# A nanobody against an LprI-like domain from Maritimibacter

A tryptophan offers its broad, flat ring from a helix of the target, a lysozyme inhibitor LprI-like N-terminal domain-containing protein from Maritimibacter. The binder is a nanobody. Every structure and binding effect described here is computed rather than measured.

Target sequence: MMRFLIASFCLLATPAVAQDLTYDFAHSRDCIAATDDWFEKLQCIGTSANRCMEDTEGGYSTVGTGACIWAEYEDWDAELNALYGPLRERLANDDKVNEMPVSTSDALRDAQRAWIPWRDAACAFERSKWGGGTGGGPAEAGCLMQMTAERALSLRNELEFH

Starting nanobody: QVQLVETGGGLVQAGGSLRLSCAASGNISSIYRMGWYRQAPGKQRELVAAIYRRGFTLYADSVQGRFTISRDNAKNAVYLQMNSLTPEDTAVYFCNANRRIIPGTGEGYDYWGQGTQVTVSS

Structure prediction before any mutation:
């Protein structure tokens, strides 16, 4: 199995504007923490990106919009990854203790493995609607942010199982 | 289902302005993006402006700086302000609402208005 170190970092070639953002993930995190309602939590997604657009010089340009959205996507991706490991471990321990005939931990792994390419394809489809114009990149980033945030919130719910 | 009704089209001289409106009704809770497509005779339909659920907006390169999309959440309405119009902007303009793709639902992913004609004369 050959792994290329650059495959997961192809997106490091982001627009040059990304270095000057006024961005803070706390806006989204605090919005989510202020409610227990699932639908209200979903409405918090993109709050930090929107503040970044308002607070950054050039933030509402196509490039600035894309950069601000990408920043929040990266935070949601980090959140998702931080939730996945502990959840896998919790489910594996529960499977063992309850003598489960099938592994719920393995089912989560398999679901996540299927979900990633689905997300990527769905967001490439959203990008394609812009016909190669400059709106495609930000549209793809917005789709990635939304889907990744929803997945992270879903895994958090599972981990925080009451 | 979602119903979309466009208004505001018409005839205008080059350099003029028009404001299109799109009112949405029905089950609108899952809409991810609303926007405007246009189709000139003999051409493919093109997406010209969109507003996403979280409020960010995107434009086709051909209208950037001249068109502005906005939303009124209280009225469930989306507007397209079209300034500095040229004859090349002549088309039928369609309001569109996109529900994010959810595998296995069997529901349609796009909703369309009936269209409103915009004609820009020289």
């Amino acid at each position: 199995m050959m792994r290329f170190l650059i495959a997961s970092f192809c997106l490091l070639a982001t627009p040059a504007v990304a270095q000057d953002l006024t961005y803070d993930f706390a806006h989204s995190r605090d919005c989510i923490a202020a409610t227990d309602d699932w639908f209200e939590k979903l409405q918090c997604i993109g709050t930090s990106a929107n503040r970044c657009m308002e607070d950054t010089e050039g933030g509402y340009s196509t490039v600035g919009t894309g950069a601000c959205i990408w920043a929040e996507y990266e935070d949601w991706d980090a959140e998702l990854n931080a939730l996945y490991g502990p959840l896998r471990e919790r489910l594996a321990n529960d499977d063992k203790v309850n003598e489960m005939p099938v592994s719920t931990s393995d089912a989560l792994r398999d679901a996540q493995r299927a979900w990633i390419p689905w997300r990527d394809a769905a967001c490439a489809f959203e990008r394609s609607k812009w016909g190669g114009g400059t709106g495609g990149g930000p549209a793809e980033a917005g789709c990635l942010m939304q889907m990744t945030a929803e997945r992270a919130l879903s895994l958090r719910n599972e981990l925080e199982f009451h | 289902q979602v119903q979309l009704v466009e208004t505001g089209g018409g005839l205008v001289q080059a350099g003029g302005s028009l404001r299109l409106s799109c009112a949405a009704s029905g089950n609108i809770s899952s809409i991810y993006r609303m926007g405007w497509y246009r189709q000139a005779p003999g051409k493919q339909r093109e997406l010209v402006a969109a507003i996403y659920r979280r409020g960010f907006t995107l434009y086709a390169d051909s209208v950037q700086g001249r068109f502005t999309i906005s939303r009124d959440n209280a009225k469930n309405a989306v507007y397209l302000q079209m300034n500095s119009l040229t004859p090349e902007d002549t088309a039928v303009y369609f309001c569109n609402a996109n529900r994010r793709i959810i595998p296995g639902t069997g529901e349609g992913y796009d909703y369309w208005g009936q269209g409103t004609q915009v004609t820009v004369s020289s």

Numbering runs sequentially along each chain, without an antibody scheme. The tryptophan is target Trp130, and binder Leu47, Ala50, Tyr52 and Leu58 gather around it. Each trial makes replacements in the binder and is compared with the template, the best design up to that point.

## The nonpolar surface and CDR1

What does Leu58Gly do in CDR2? The design ranks far lower, so the template stays. Leu58 lies against target Trp130, Gly135, Pro138 and Ala139. Glycine has no side chain to cover this nonpolar patch, which probably explains why the variant cannot be placed reliably.

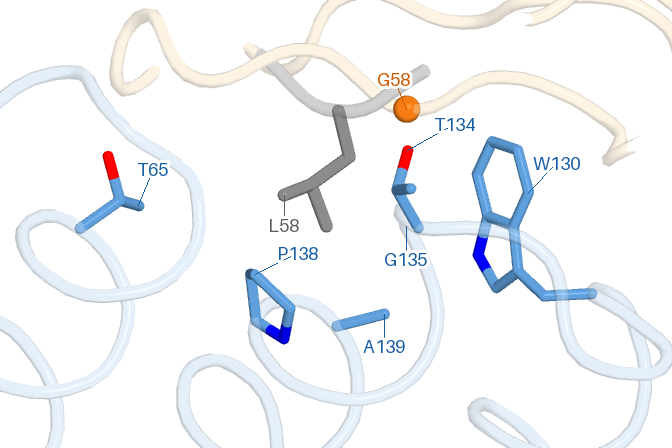
Leu58Gly beside target Trp130, Pro138 and Ala139, with the old side chain gray, the new one orange and target residues blue. Only one of the repeated predictions is pictured each time, with dashes for its possible hydrogen bonds; the text counts only contacts that most of the models share.

How do Ser29Ala and Tyr32Glu fare in CDR1? They rank far worse, with no dependable binding mode. Ser29 makes no lasting contact, whereas Tyr32 hydrogen-bonds to the backbone of target Gly142 and Cys143 and rests against Gln146. The shorter, charged glutamate is the likelier cause, though the pair is not separated.

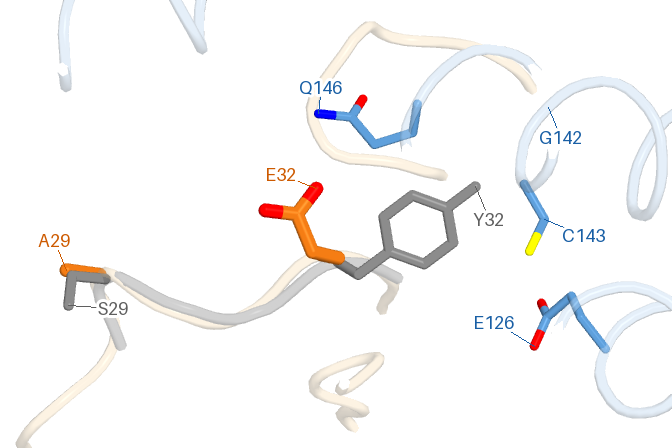
Tyr32Glu and Ser29Ala, laid onto the earlier pose, with target Gly142, Cys143 and Gln146.

What follows from Phe56Thr in CDR2 with Asp110Glu in CDR3? The pair is predicted to diminish binding greatly, and the arrangement becomes uncertain. Phe56 fits among target Met53, Thr65, Ile69 and Gly142, a mostly nonpolar surface that a small, polar threonine would probably leave uncovered. Asp110 has no stable contact to lose.

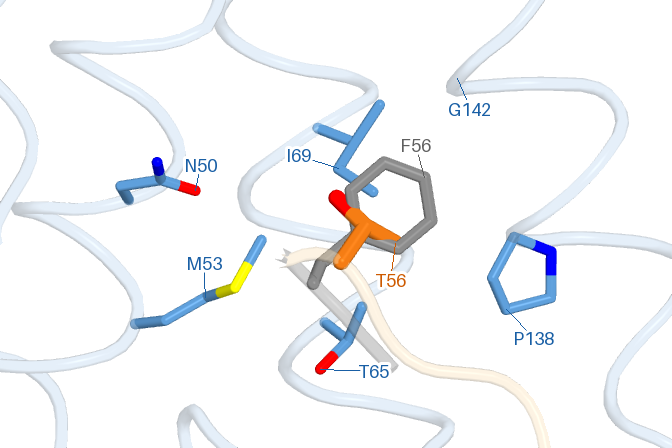
Phe56Thr, laid onto the earlier pose, near target Met53, Thr65, Ile69 and Gly142.

## The charged positions in the loops

Do Arg54Lys in CDR2 and Ile101Leu in CDR3 matter? The design ranks about level, and the template is kept. Like arginine, Lys54 lies along target Ile45 and bonds to its backbone, while its own backbone still bonds to target Asn50. It trades contact with target Gln43 for a bond to the Leu42 backbone. Ile101 sits against target Trp118 and Phe125, but leucine only grazes Trp118 and Ala122.

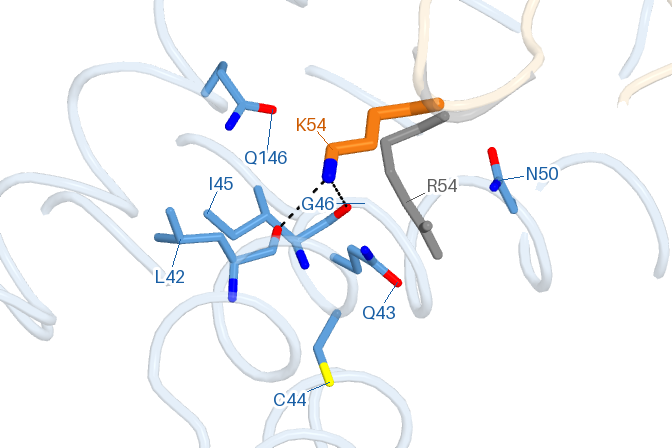
Arg54Lys with target Leu42, Gln43, Ile45 and Asn50.

What about Arg33Ser in CDR1 with Pro103Tyr in CDR3? This design ranks lower. Arg33 forms a salt bridge with target Glu126, despite the like charge of target Lys129 nearby, and Pro103 leans on target Trp118. Neither new residue holds a contact, and binder Tyr52 also loses its hydrogen bond to Glu126. Leaving that carboxylate without these partners may account for part of the drop.

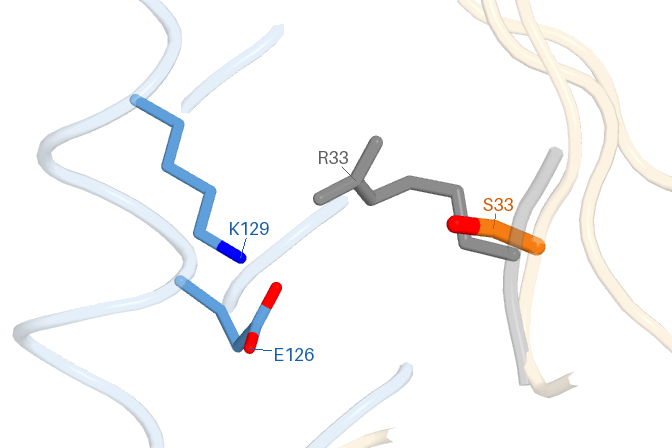
Arg33Ser with target Glu126 and Lys129.

How does Tyr32Arg work out alongside Glu107Asp in CDR3? The combination is expected to reduce affinity sharply, and no trustworthy complex emerges. Glu107 has no regular partner on the target. Arginine can donate hydrogen bonds, but its flexible, charged chain may be a poor substitute for a ring resting on target Gln146.

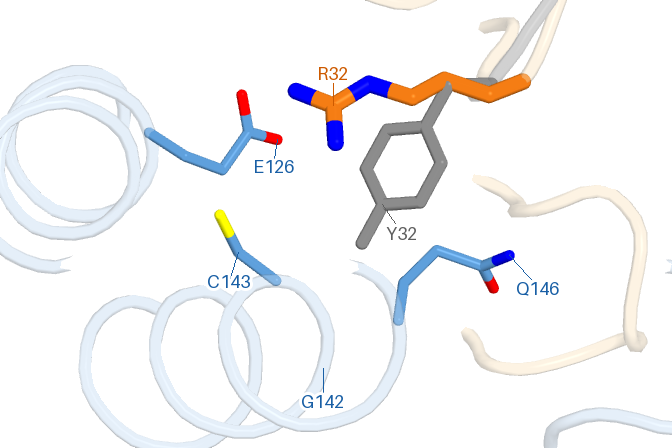
Tyr32Arg, laid onto the earlier pose, near target Gly142, Cys143 and Gln146.

What comes of Ser29Ala with Arg53Lys in CDR2 and Arg100Glu in CDR3? The design ranks higher, and all three replacements enter the template. Both arginines form salt bridges with target Glu150. Afterward, Lys53 has no persistent contact, Glu100 puts a like charge near Glu150, and position 29 remains unengaged. These contacts do not explain the gain, but they suggest the bridges are dispensable.

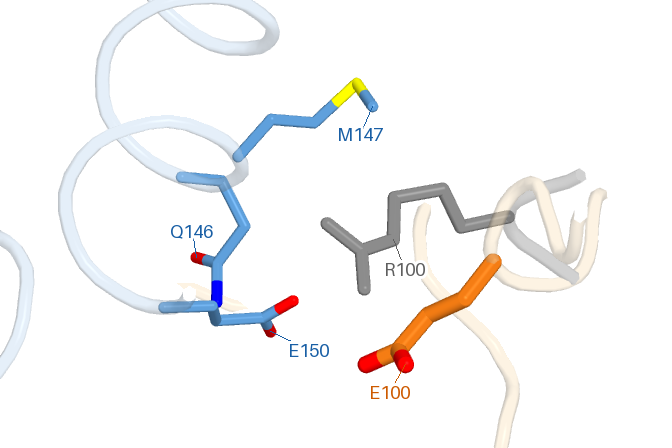
Arg100Glu with target Gln146, Met147 and Glu150.

## CDR2 and the neighboring loops

Where do Tyr52Arg, Phe56Ile and Tyr59Lys take CDR2? The variant ranks far below the template and has no well-defined placement. Tyr52 hydrogen-bonds to target Trp130 and lies against Glu126, Phe56 covers the patch around target Met53 and Ile69, and Tyr59 just brushes Trp130. Losing either of the closely fitted rings at 52 and 56 could be responsible.

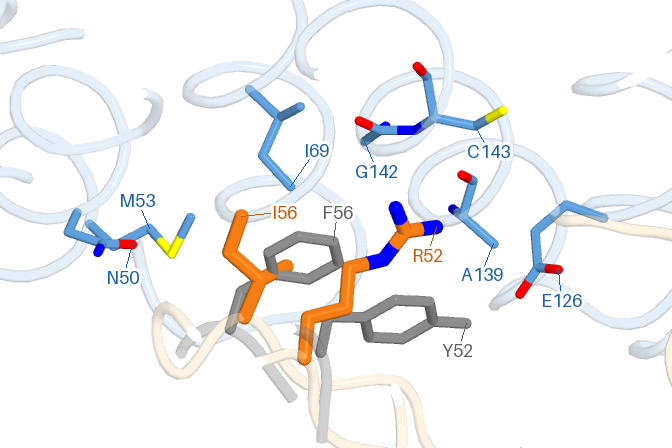
Phe56Ile and Tyr52Arg, laid onto the earlier pose, with target Met53, Ile69 and Glu126.

What happens with Tyr32Lys, Thr57Asp in CDR2 and Asn98Val in CDR3? The result ranks much worse. Lys32 loses the tyrosine's bond to the target Cys143 backbone, Asp57 loses a faint contact with target Thr65, and Val98 skims target Lys129 as asparagine does. Hydrogen bonds from binder Arg54 to target Gln43 and binder Gln64 to target Thr62 also vanish. Charged residues of either sign at 32 have now accompanied large drops.

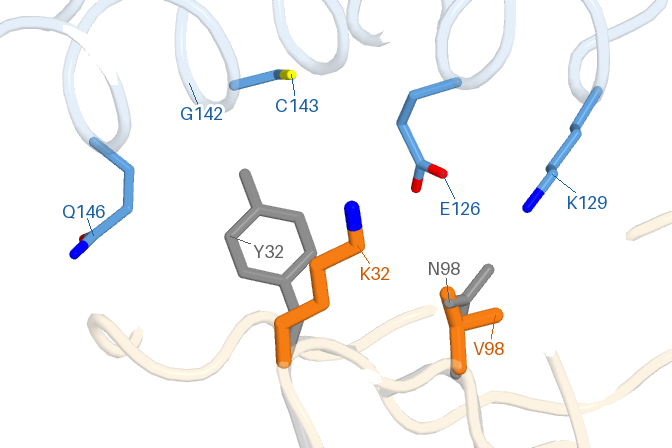
Tyr32Lys and Asn98Val with target Lys129, Cys143 and Gln146.

What is the effect of Asn98Arg and Glu100Gly in CDR3? Together they are predicted to diminish binding severely, leaving the docking unresolved. Glycine removes the like charge near target Glu150 but may loosen the loop, while arginine could bring a positive charge close to target Lys129. Neither explanation is tested alone.

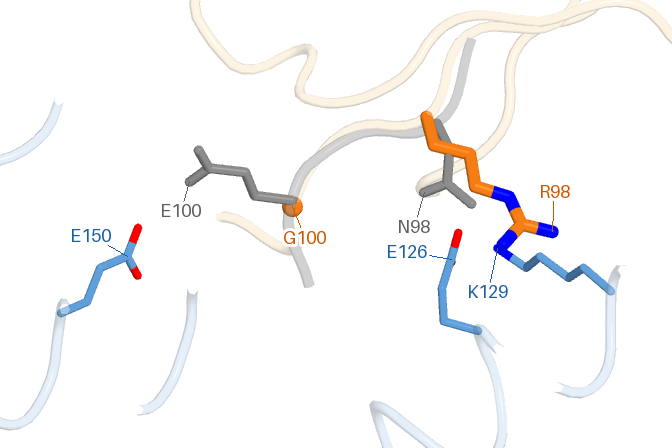
Asn98Arg and Glu100Gly, laid onto the earlier pose, with target Lys129 and Glu150.

What does Arg54Ala do by itself? It is expected to enhance affinity, and it joins the template. Arginine lies along target Ile45 and bonds to Gln43, Gln146 and the Leu42 backbone. Alanine keeps only the bond from its own backbone to target Asn50. Elsewhere, binder Ile101 gains contact with target Met147, and binder Gln64 lets go of target Thr62. Perhaps holding a long, charged chain here costs more than its bonds return, which would also fit the lack of change with lysine.

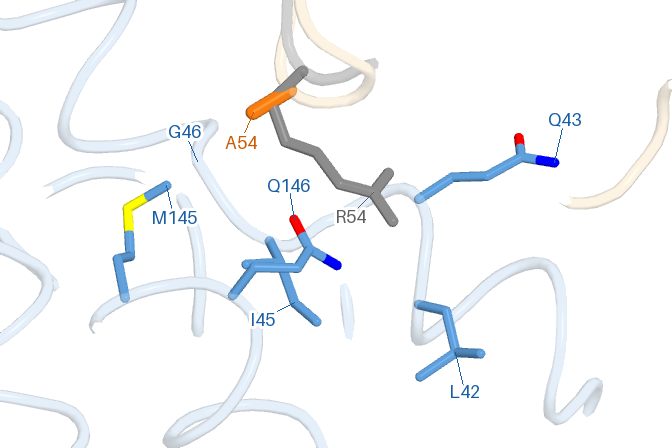
Arg54Ala with target Leu42, Gln43, Ile45 and Gln146.

How do Tyr52Phe and Ala54Asn compare with this template? They rank far lower, and the modelled binding mode is unreliable. Phenylalanine keeps the ring but lacks the hydroxyl with which Tyr52 bonds to target Glu126 and Trp130. That is a plausible cause, although asparagine, at the position whose backbone meets target Asn50, may contribute.

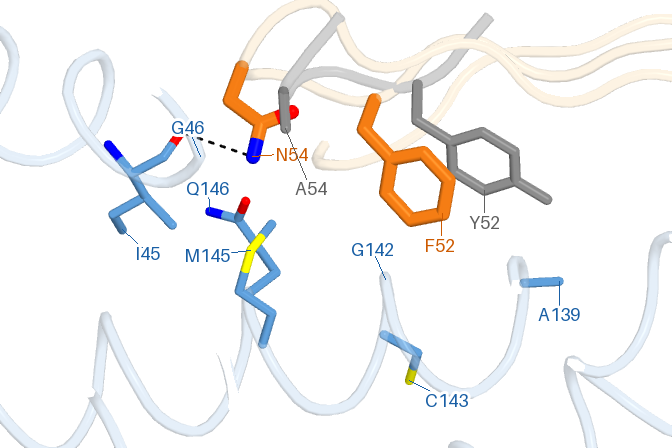
Ala54Asn and Tyr52Phe with target Ile45, Ala139, Gly142 and Gln146.

And Tyr52Asn with Ala54Asp and Asn98Tyr? This set also ranks far worse, without a credible fit to the target. Asn52 is polar but probably too short to reproduce the tyrosine's bonds. Asp54 adds charge near target Asn50 and Tyr98 adds bulk near target Lys129, so the blame cannot be assigned.

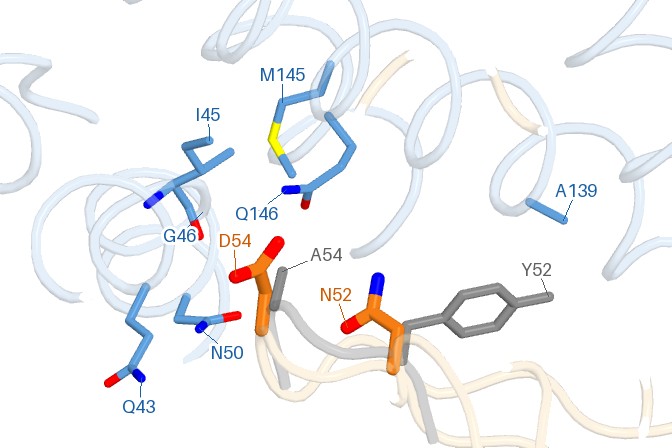
Tyr52Asn and Ala54Asp, laid onto the earlier pose, with target Ile45, Asn50 and Ala139.

## CDR3 and the flanks of CDR2

What results from Ile102Gly and Asp110Ser in CDR3? The pair is predicted to boost binding, and both are carried forward. Ile102 rests on target Trp118 and Ala122, whereas glycine only brushes Trp118. Position 110 has no lasting contact either way. Binder Tyr109 now settles against target Phe125, while binder Ile101 leaves target Met147. A more pliable loop may allow this aromatic pairing, though neither replacement is isolated.

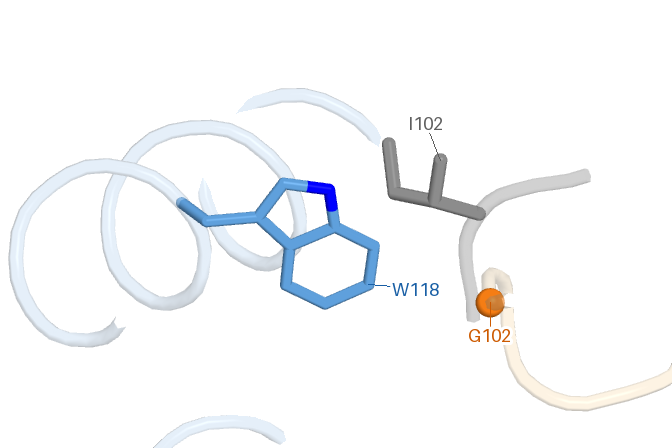
Ile102Gly near target Trp118, with the old binder laid onto the new pose.

How does CDR2 respond to Gly55Val and Phe56Tyr? The design ranks lower. Tyr56 keeps the ring's contacts with target Met53, Ile69 and Gly142, and Val55, like glycine, hardly meets target Asn50. Farther off, binder Ile101 shifts from target Trp118 toward Gln146 and Met147, binder Tyr109 leaves target Phe125, and binder Glu100 moves away from target Glu150. An added hydroxyl or a stiffer turn may unsettle the overall fit.

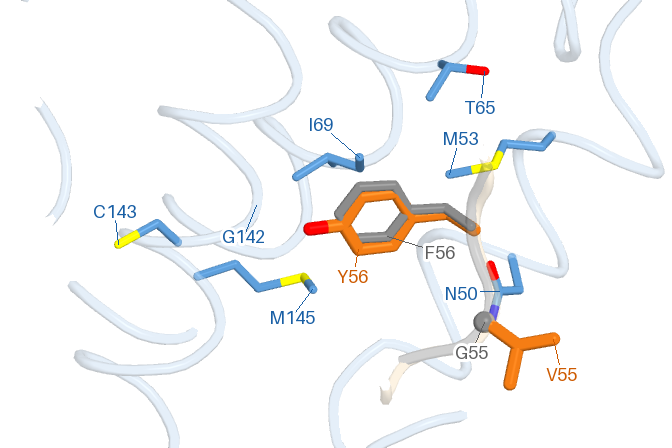
Phe56Tyr and Gly55Val with target Asn50, Met53, Ile69 and Gly142.

What do Gly55Leu, Ile101Val and Tyr109Gln produce? They are expected to reduce affinity. Val101 exchanges target Trp118 and Phe125 for Cys143, Gln146 and Met147, and Gln109 loses Phe125. Leu55 reaches target Gly46, and binder Tyr32 and Lys53 gain hydrogen bonds, but binder Ala54 loses its bond to target Asn50. The new contacts apparently fail to compensate for those lost.

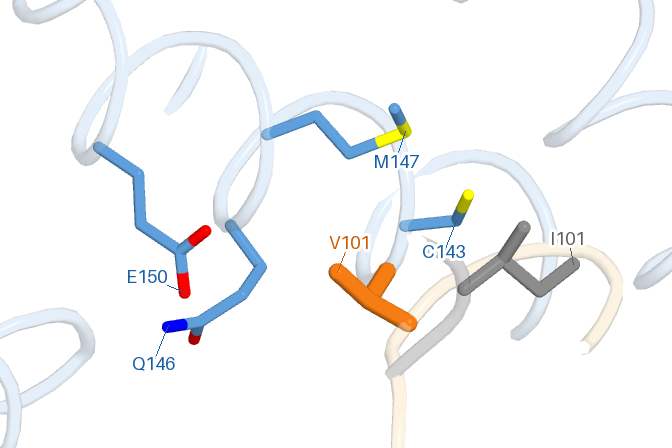
Ile101Val with target Cys143, Gln146 and Met147, the old binder laid onto the new pose.

How does Ile101Val fare with Leu58Thr and Tyr59Met? The design ranks much lower. Thr58 still meets target Trp130 and Pro138 but trades Ala139 for Gly135, and Met59 stays marginal. Val101 again leaves the target's aromatic residues, this time for Glu126, Cys143 and Met147. Binder Tyr52 slips from target Glu126 toward Ala139, and binder Tyr109 parts from target Phe125. The smaller side chains may let the whole interface shift.

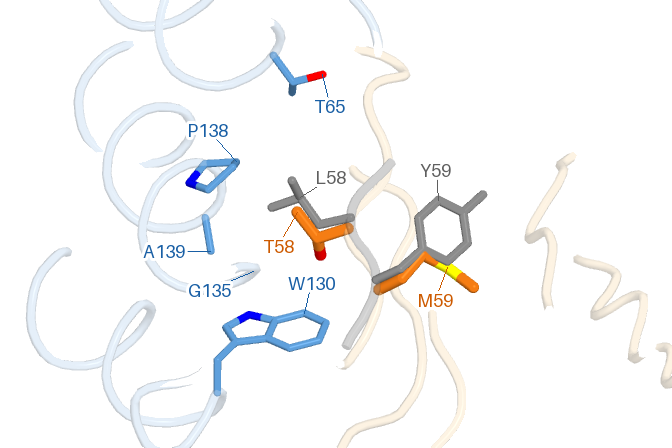
Leu58Thr and Tyr59Met with target Trp130, Gly135, Pro138 and Ala139.

What is the outcome of Tyr52Lys with Tyr109Ile? The variant ranks far worse and cannot be positioned with confidence. Lysine could in principle pair with target Glu126, but it lacks the rigid ring and hydroxyl that link Tyr52 to both Glu126 and Trp130. Isoleucine also removes the ring lying against target Phe125.

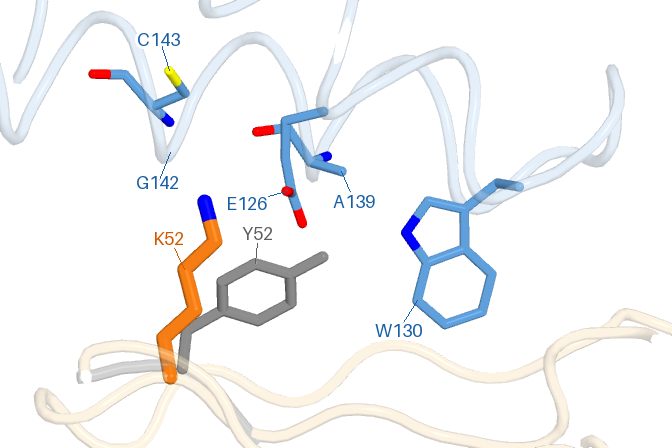
Tyr52Lys, laid onto the earlier pose, with target Glu126 and Trp130.

## The whole interface

The best design carries Ser29Ala, Arg53Lys, Arg54Ala, Arg100Glu, Ile102Gly and Asp110Ser. It ranks far higher than the starting nanobody, and its interface is predicted with confidence.

Final nanobody: QVQLVETGGGLVQAGGSLRLSCAASGNIASIYRMGWYRQAPGKQRELVAAIYKAGFTLYADSVQGRFTISRDNAKNAVYLQMNSLTPEDTAVYFCNANREIGPGTGEGYSYWGQGTQVTVSS

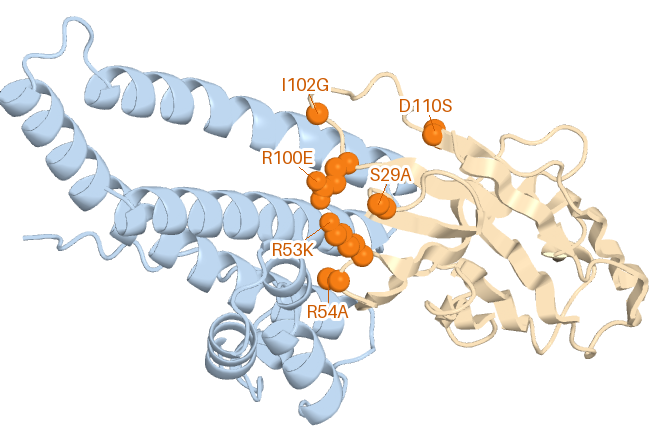
The final complex, with the target pale blue, the binder pale orange and side chains that differ from the start as orange spheres.

The predictions favor a snug, largely nonpolar center. Binder Leu58 covers target Trp130, Pro138 and Ala139, and binder Phe56 covers target Met53, Ile69 and Gly142. Two binder tyrosines combine a ring with hydrogen bonding: Tyr52 at target Glu126 and Trp130, and Tyr32 at target Cys143 and Gln146. Binder Arg33 supplies a salt bridge to Glu126. Binder Leu47, Ala50 and Asp61 also make contact but are never varied.

At the edges, the predictions favor alanine at binder position 54, glycine at 55 and a CDR3 that sets Ile101 and Tyr109 against the target's Trp118 and Phe125 patch. Salt bridges to target Glu150 appear unnecessary.

They disfavor shrinking binder Leu58, charging position 32 and replacing Tyr52 or Phe56, even with similar rings. Only Leu58Gly and Arg54Ala are tested alone, so the other preferences are inferred from combinations.